Editing a nanobody against a SnoaL-like domain protein from Shimia

The target is a SnoaL-like domain protein from Shimia: MLSSMTAFFAAWSETDAAKRADALESTMAETFSYCDPNAAESIGDLETLNSYIGLFIQYAPGATAAVVNCSATQGHHRVTVAFRMADGSEKLGQYFVELDAEGRVTRMVGFAGLGEPE

The starting nanobody, numbered sequentially along its chain, is: QVQLQESGGGLVQAGGSLRLSCAASGRTSRIVVVGWFRQAPGKEREFVAAIDLRMDIPYDADSVKGRFAISRDNAKNTVYLQMNSLKPEDTAVYYCAAALELVDAVDPGKYDYWGQGTQVTVSS

Structure prediction before any mutation:
Amino acid sequence: MLSSMTAFFAAWSETDAAKRADALESTMAETFSYCDPNAAESIGDLETLNSYIGLFIQYAPGATAAVVNCSATQGHHRVTVAFRMADGSEKLGQYFVELDAEGRVTRMVGFAGLGEPE
Amino acid sequence: QVQLQESGGGLVQAGGSLRLSCAASGRTSRIVVVGWFRQAPGKEREFVAAIDLRMDIPYDADSVKGRFAISRDNAKNTVYLQMNSLKPEDTAVYYCAAALELVDAVDPGKYDYWGQGTQVTVSS
């Protein structure tokens, strides 16, 4: 599980689109769904996902995304991610993640922040 | 629906500064990207700067990098373009635009809503 998420989030700082595509192909299941607050619709194909990540990199060159916590309930994973900008600022998010039997991602749903009580 | 209104344009001498404002109204919580474009007479609309409102990530065109800065005020649903060290070449109508998803910032065809524009004139 952590190796898939480490590889996935390493792609968010990979500026070479072909290298990024290869990483995503090895990480994502053949059939998958990805969504987060910045996308209007779910993303279900590698080309669209690769282009989407490329937009983030265009906005935030030098930023990194790293897994900083992970927990699971019966094979359903909560992954906490730190997006560290080139200027040193940091944004936290969480992802709900489902994997297939080979450890490839079948579903990712991203949320901004940590869901702090109001 | 989203409505955008630019303000802050005007006449300024070369080397001077202006701050443009883009005030958003309507269903503003759905806005993901705000961009600034400019159009000089006889030229195509040119990308100036954009900001990802979810991550607060600004992105500037090379032609204005170091001189212009995009920022936002969440309390007022307003995005600003601070323009410093202005040159006669910066003379144009400046437009703000909004997109409801992360988009290629430099492509005006990706933006869903546009303001009416504000004139900036830089005299030598």

All structures and binding outcomes here are computed predictions, not measurements.

We begin with V33P/D56E. Binder V33, in CDR1, rests against target Y59, while D56, in CDR2, grazes target K91. The predicted binding verdict is unfavorable, and the starting sequence remains the working design. The edited nanobody has no reliable placement. Proline may distort CDR1, but the two edits cannot be judged separately.

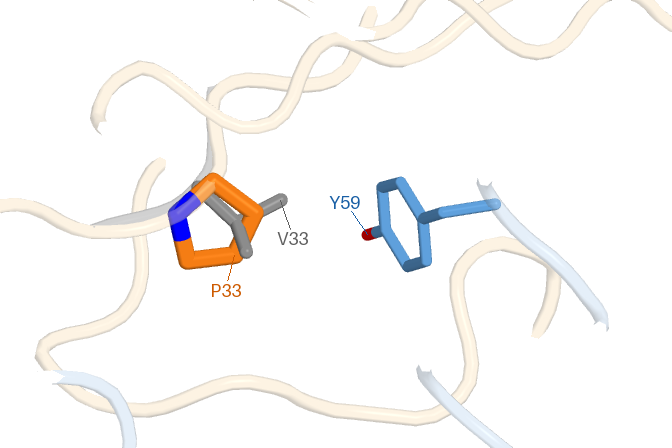
V33P beside target Y59, with the old side chain gray, the new one orange and the target blue. Here and below, any dashes link polar atoms that lie close in one sampled model; the discussion ignores those that don't recur across predictions.

D56Q on its own removes the negative charge at the edge of target K91. When it enters the working design, predicted binding declines, so it is dropped. Its contacts are uncertain, although a lost attraction to the lysine could contribute.

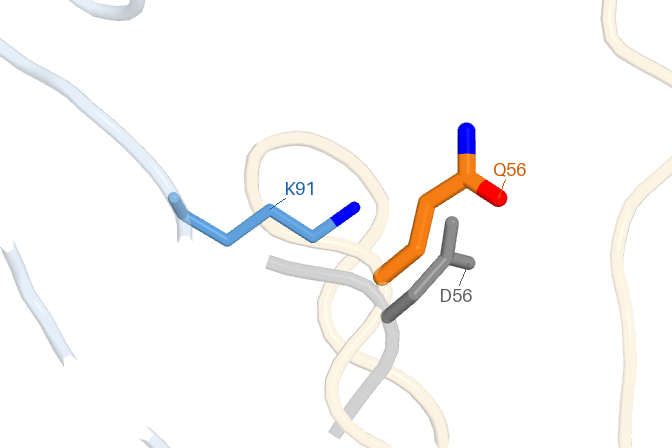
D56Q near target K91.

V33I/Y59Q changes two binder residues that touch target Y59, with the binder's own Y59, in CDR2, also meeting target Q58. This design shows a loss in predicted affinity and is set aside. No dependable pose emerges, leaving both added bulk at 33 and lost hydrophobic surface at 59 as possible causes.

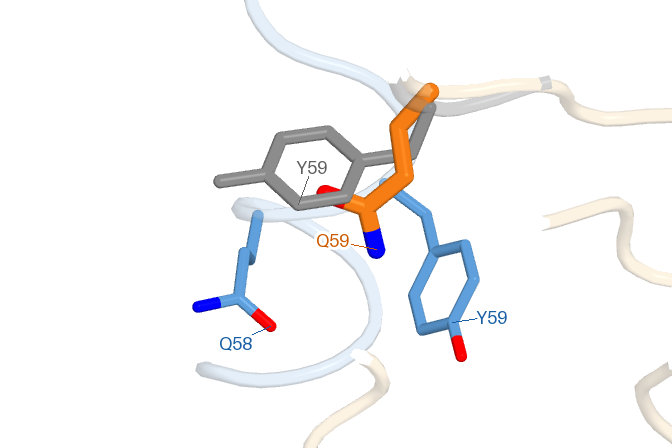
Y59Q, laid onto the earlier pose, with target Q58 and Y59.

D56S/Y59G shortens the aspartate near target K91 and removes the binder ring lying against target Q58 and Y59. The computed verdict is unfavorable, and neither edit is kept. The binding geometry is unresolved. Glycine offers no side chain for packing and may loosen the backbone, but the serine could also be responsible.

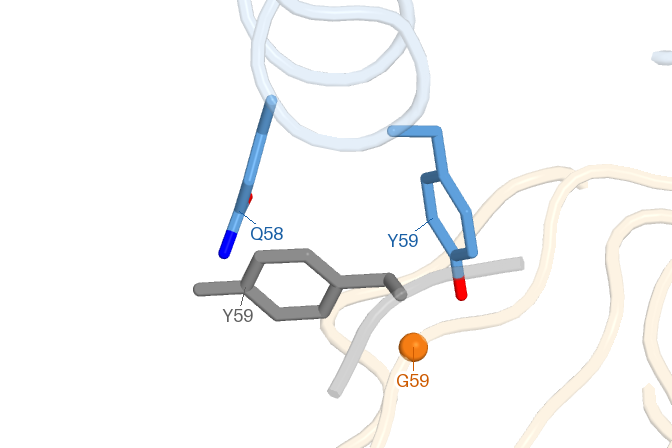
Y59G with target Q58 and Y59.

M55F replaces a CDR2 methionine that leans on target F83 and K91. With this edit, predicted binding improves, and F55 joins the working design. The ring keeps both contacts and adds target F56 and M85, while binder L102 also reaches target F56. A broad, rigid side chain plausibly suits this largely hydrophobic patch.

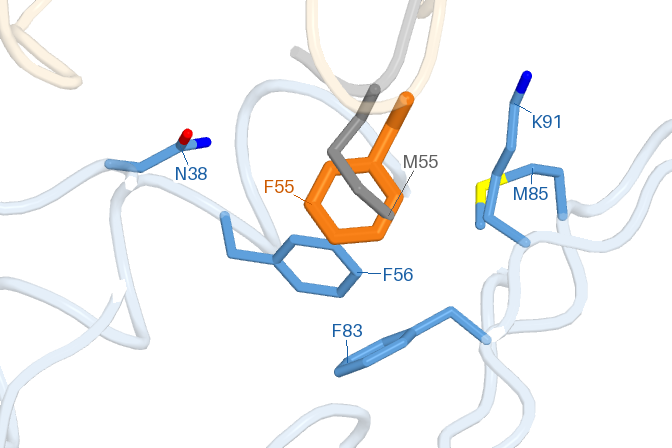
M55F among target N38, F56, F83, M85 and K91.

P58T alters a CDR2 proline that only brushes target Y59. The design loses predicted affinity, so proline stays. The threonine cannot be placed with confidence. With so little direct contact, proline may matter mainly for holding the loop's shape.

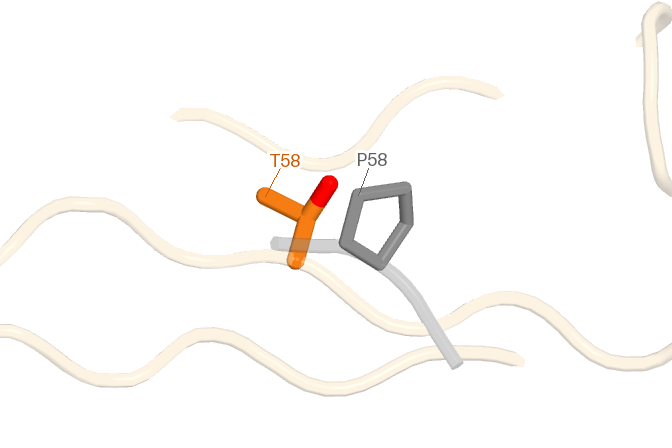
P58T, with no target residue close enough to be drawn.

E101W/V103F puts two large aromatics in CDR3. Binder E101 sits against target A40 and hydrogen-bonds to its backbone, while the backbone of binder V103 bonds to target Y59. The predicted verdict is strongly unfavorable, and both edits are discarded. There is no trustworthy pose, but either ring might crowd the loop out of its hydrogen-bonding position.

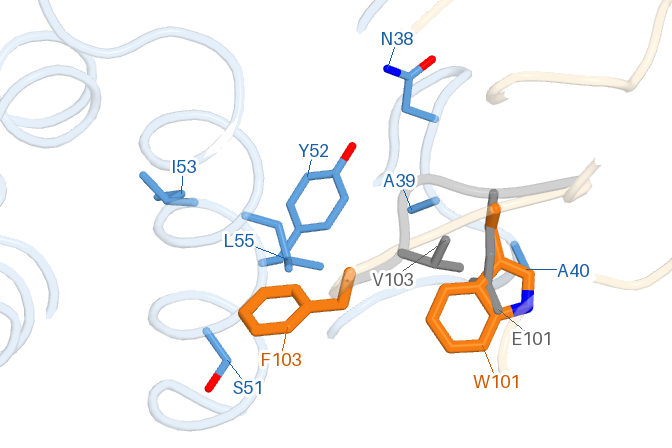
E101W/V103F, laid onto the earlier pose, near target N38, A40, Y52 and L55.

F55I/E101Q exchanges the binder ring touching target F56, F83, M85 and K91, and neutralizes the glutamate bonded to target A40. When the pair is introduced, modelled binding declines sharply, so the working design stands. The new contacts are unclear, and the loss cannot be assigned to either edit.

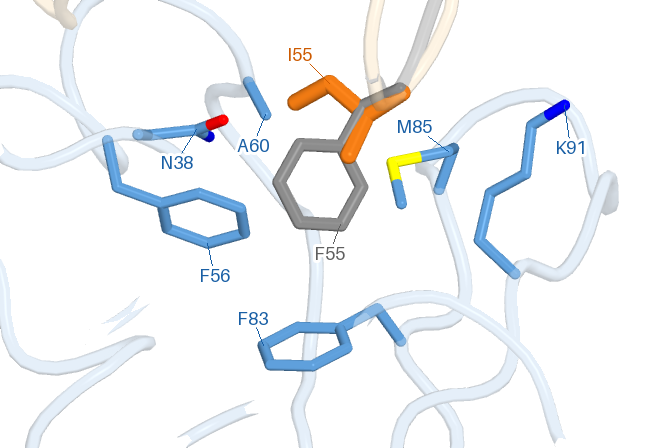
F55I with target F56, F83, M85 and K91.

D104N swaps an acid for an amide at a CDR3 position that skims target L55 and Q58. The result is a loss in computed affinity, and D104 is retained. The complex is too uncertain to interpret, and the original faint contacts do not explain the loss.

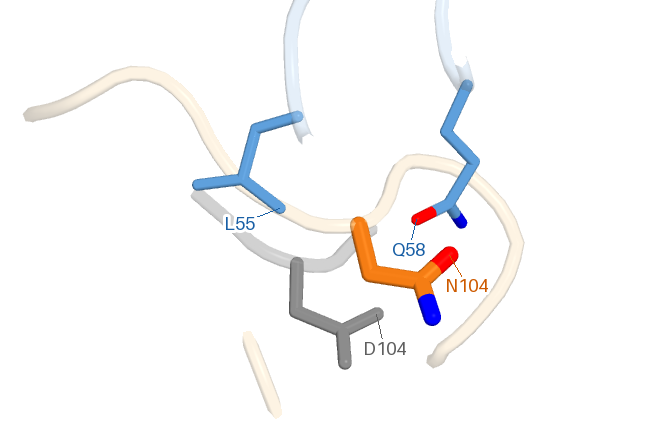
D104N near target L55 and Q58.

V33L/F55Y enlarges the valine against target Y59 and adds a hydroxyl to the ring in the patch around target F83. The predicted verdict is strongly unfavorable, and neither edit is carried forward. No convincing arrangement is found. Burying a hydroxyl could be costly, as could crowding at binder position 33.

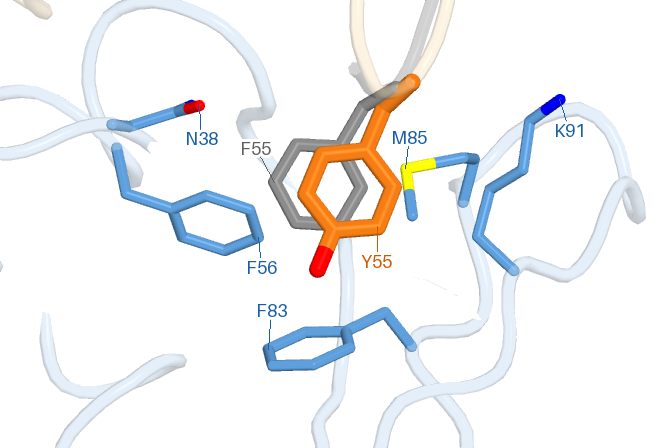
F55Y, laid onto the earlier pose, among target N38, F56, F83, M85 and K91.

D52L replaces a CDR2 aspartate that hydrogen-bonds to target N38 and lies against target Y59. Once it is introduced, predicted binding improves greatly, and the working design becomes D52L/M55F. Leucine gives up the hydrogen bond but still touches target Y59. Binder Y59 now packs against that ring too, while binder R54 loses contact with target N38. A likely reading is that partly burying a charge here costs more than its hydrogen bond repays.

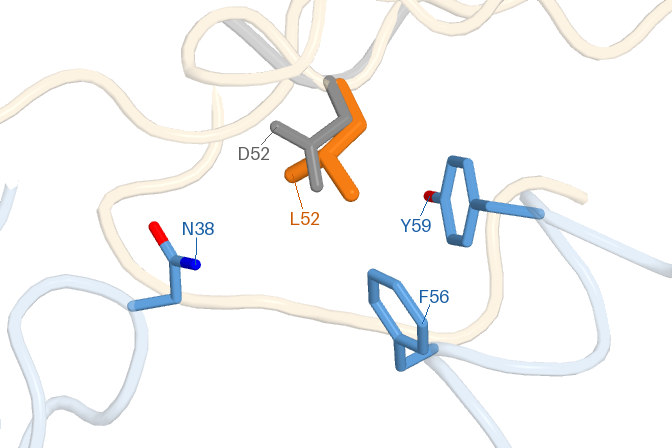
D52L with target N38, F56 and Y59.

F55T puts a small polar residue in place of the ring spanning target F56, F83, M85 and K91. This design shows a large loss in predicted affinity and is dropped. Threonine keeps only a glancing contact with target K91. Lost packing may contribute, though it need not be the whole explanation.

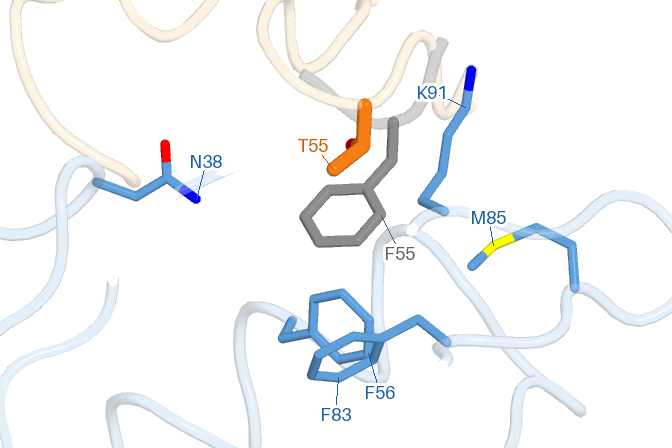
F55T with target N38, F56, F83, M85 and K91.

F55D takes the same ring off the same patch and substitutes an acid. The predicted verdict is neutral, and F55 stays. Aspartate hydrogen-bonds to target N38, while binder L52 gains contact with target F56 and binder L102 with target N38. Binder D56 loses a salt bridge to target K91, and binder E101 its bond to target A40. The new contacts may offset these losses and the missing ring, a compensation not seen with threonine.

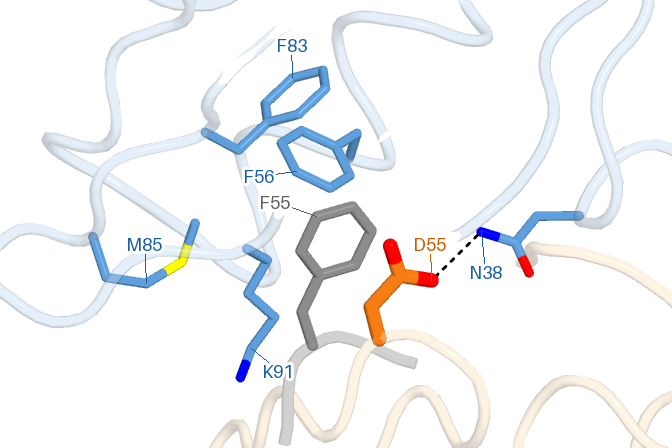
F55D with target N38, F56, F83, M85 and K91.

L102V shortens a CDR3 leucine that nestles among target Y52, L55, F56 and Y59 and shares a backbone-to-backbone hydrogen bond with target N38. With valine in place, predicted binding declines, so leucine is kept. Valine preserves the bond and most contacts, and adds packing against target N38, but misses target F56. Leucine's longer reach seems to matter.

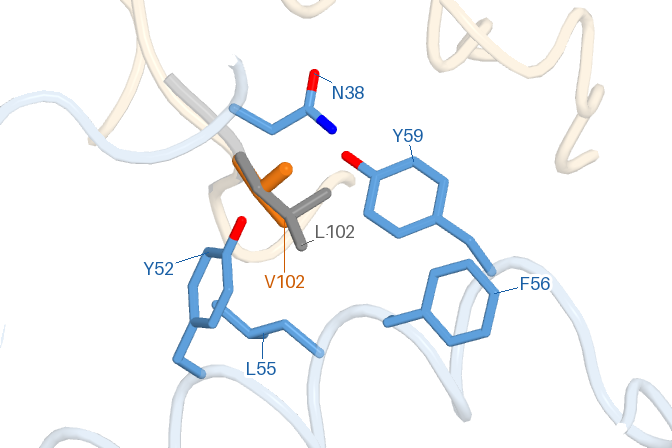
L102V among target N38, Y52, L55, F56 and Y59.

F55V trades the ring on target F56, F83, M85 and K91 for a small hydrophobic side chain. Predicted affinity is essentially unchanged, and the working design keeps F55. Valine only grazes target N38, K91 and A112. Binder L52 gains target F56, binder R54 bonds to the backbone of target P37, and the backbone of binder D56 bonds to target K91. Meanwhile, binder I57 leaves target A60, and binder E101 loses its bond to target A40. Again, neighbors may compensate for the ring.

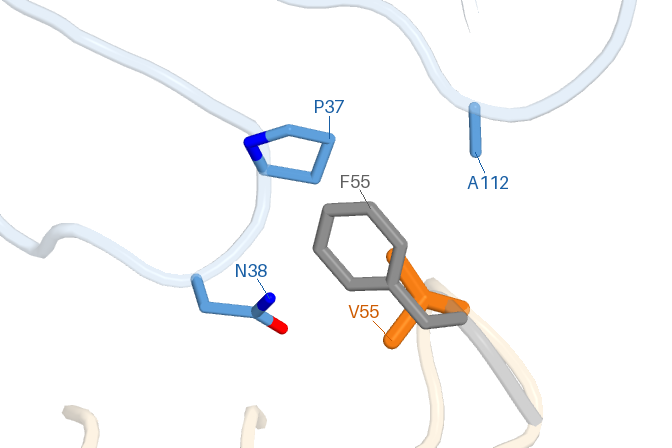
F55V, with the old binder laid onto the new pose, near target P37, N38 and A112.

I57V/Y59L trims two CDR2 residues: I57 touches target Y59, A60 and M85, and binder Y59 touches target Q58 and Y59. The predicted verdict is favorable, and both edits are kept. V57 holds the same partners, L59 retains only target Q58, and the salt bridge from binder D56 to target K91 disappears. These contacts do not explain the gain, and neither edit can be credited alone.

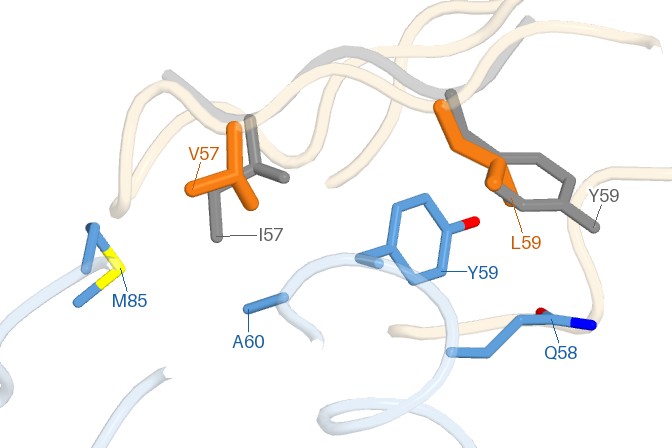
I57V/Y59L with target Q58, Y59, A60 and M85.

The best design overall is D52L/M55F/I57V/Y59L, which has a confidently modelled interface and is predicted to bind far better than the start: QVQLQESGGGLVQAGGSLRLSCAASGRTSRIVVVGWFRQAPGKEREFVAAILLRFDVPLDADSVKGRFAISRDNAKNTVYLQMNSLKPEDTAVYYCAAALELVDAVDPGKYDYWGQGTQVTVSS

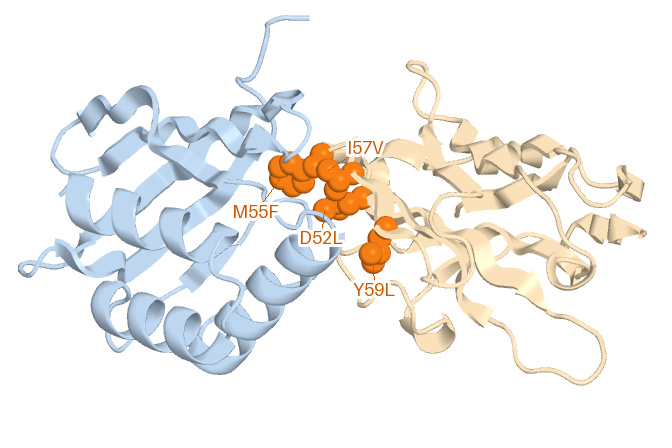
The final complex, with the target pale blue, the binder pale orange and the D52L/M55F/I57V/Y59L side chains as orange spheres.

The predictions favor surrounding target Y59 with nonpolar binder residues: V33, L52, V57, L102 and A105. Leucine is much preferred to aspartate at binder position 52, and is preferred to valine at 102. V57 and L59 are favored as a pair. At binder position 55, phenylalanine covers the patch around target F83 and outperforms methionine, although aspartate and valine roughly match it when neighboring contacts shift. CDR3 supplies the hydrogen bonds, from the E101 side chain to target A40 and from the L102 and V103 backbones to target N38 and Y59.

On the binder, the predictions argue against threonine at 55 or 58, glutamine at 56 and asparagine at 104. They also disfavor replacing V33, E101 or V103, isoleucine or tyrosine at 55, and glutamine or glycine at 59, though these warnings come only from paired edits.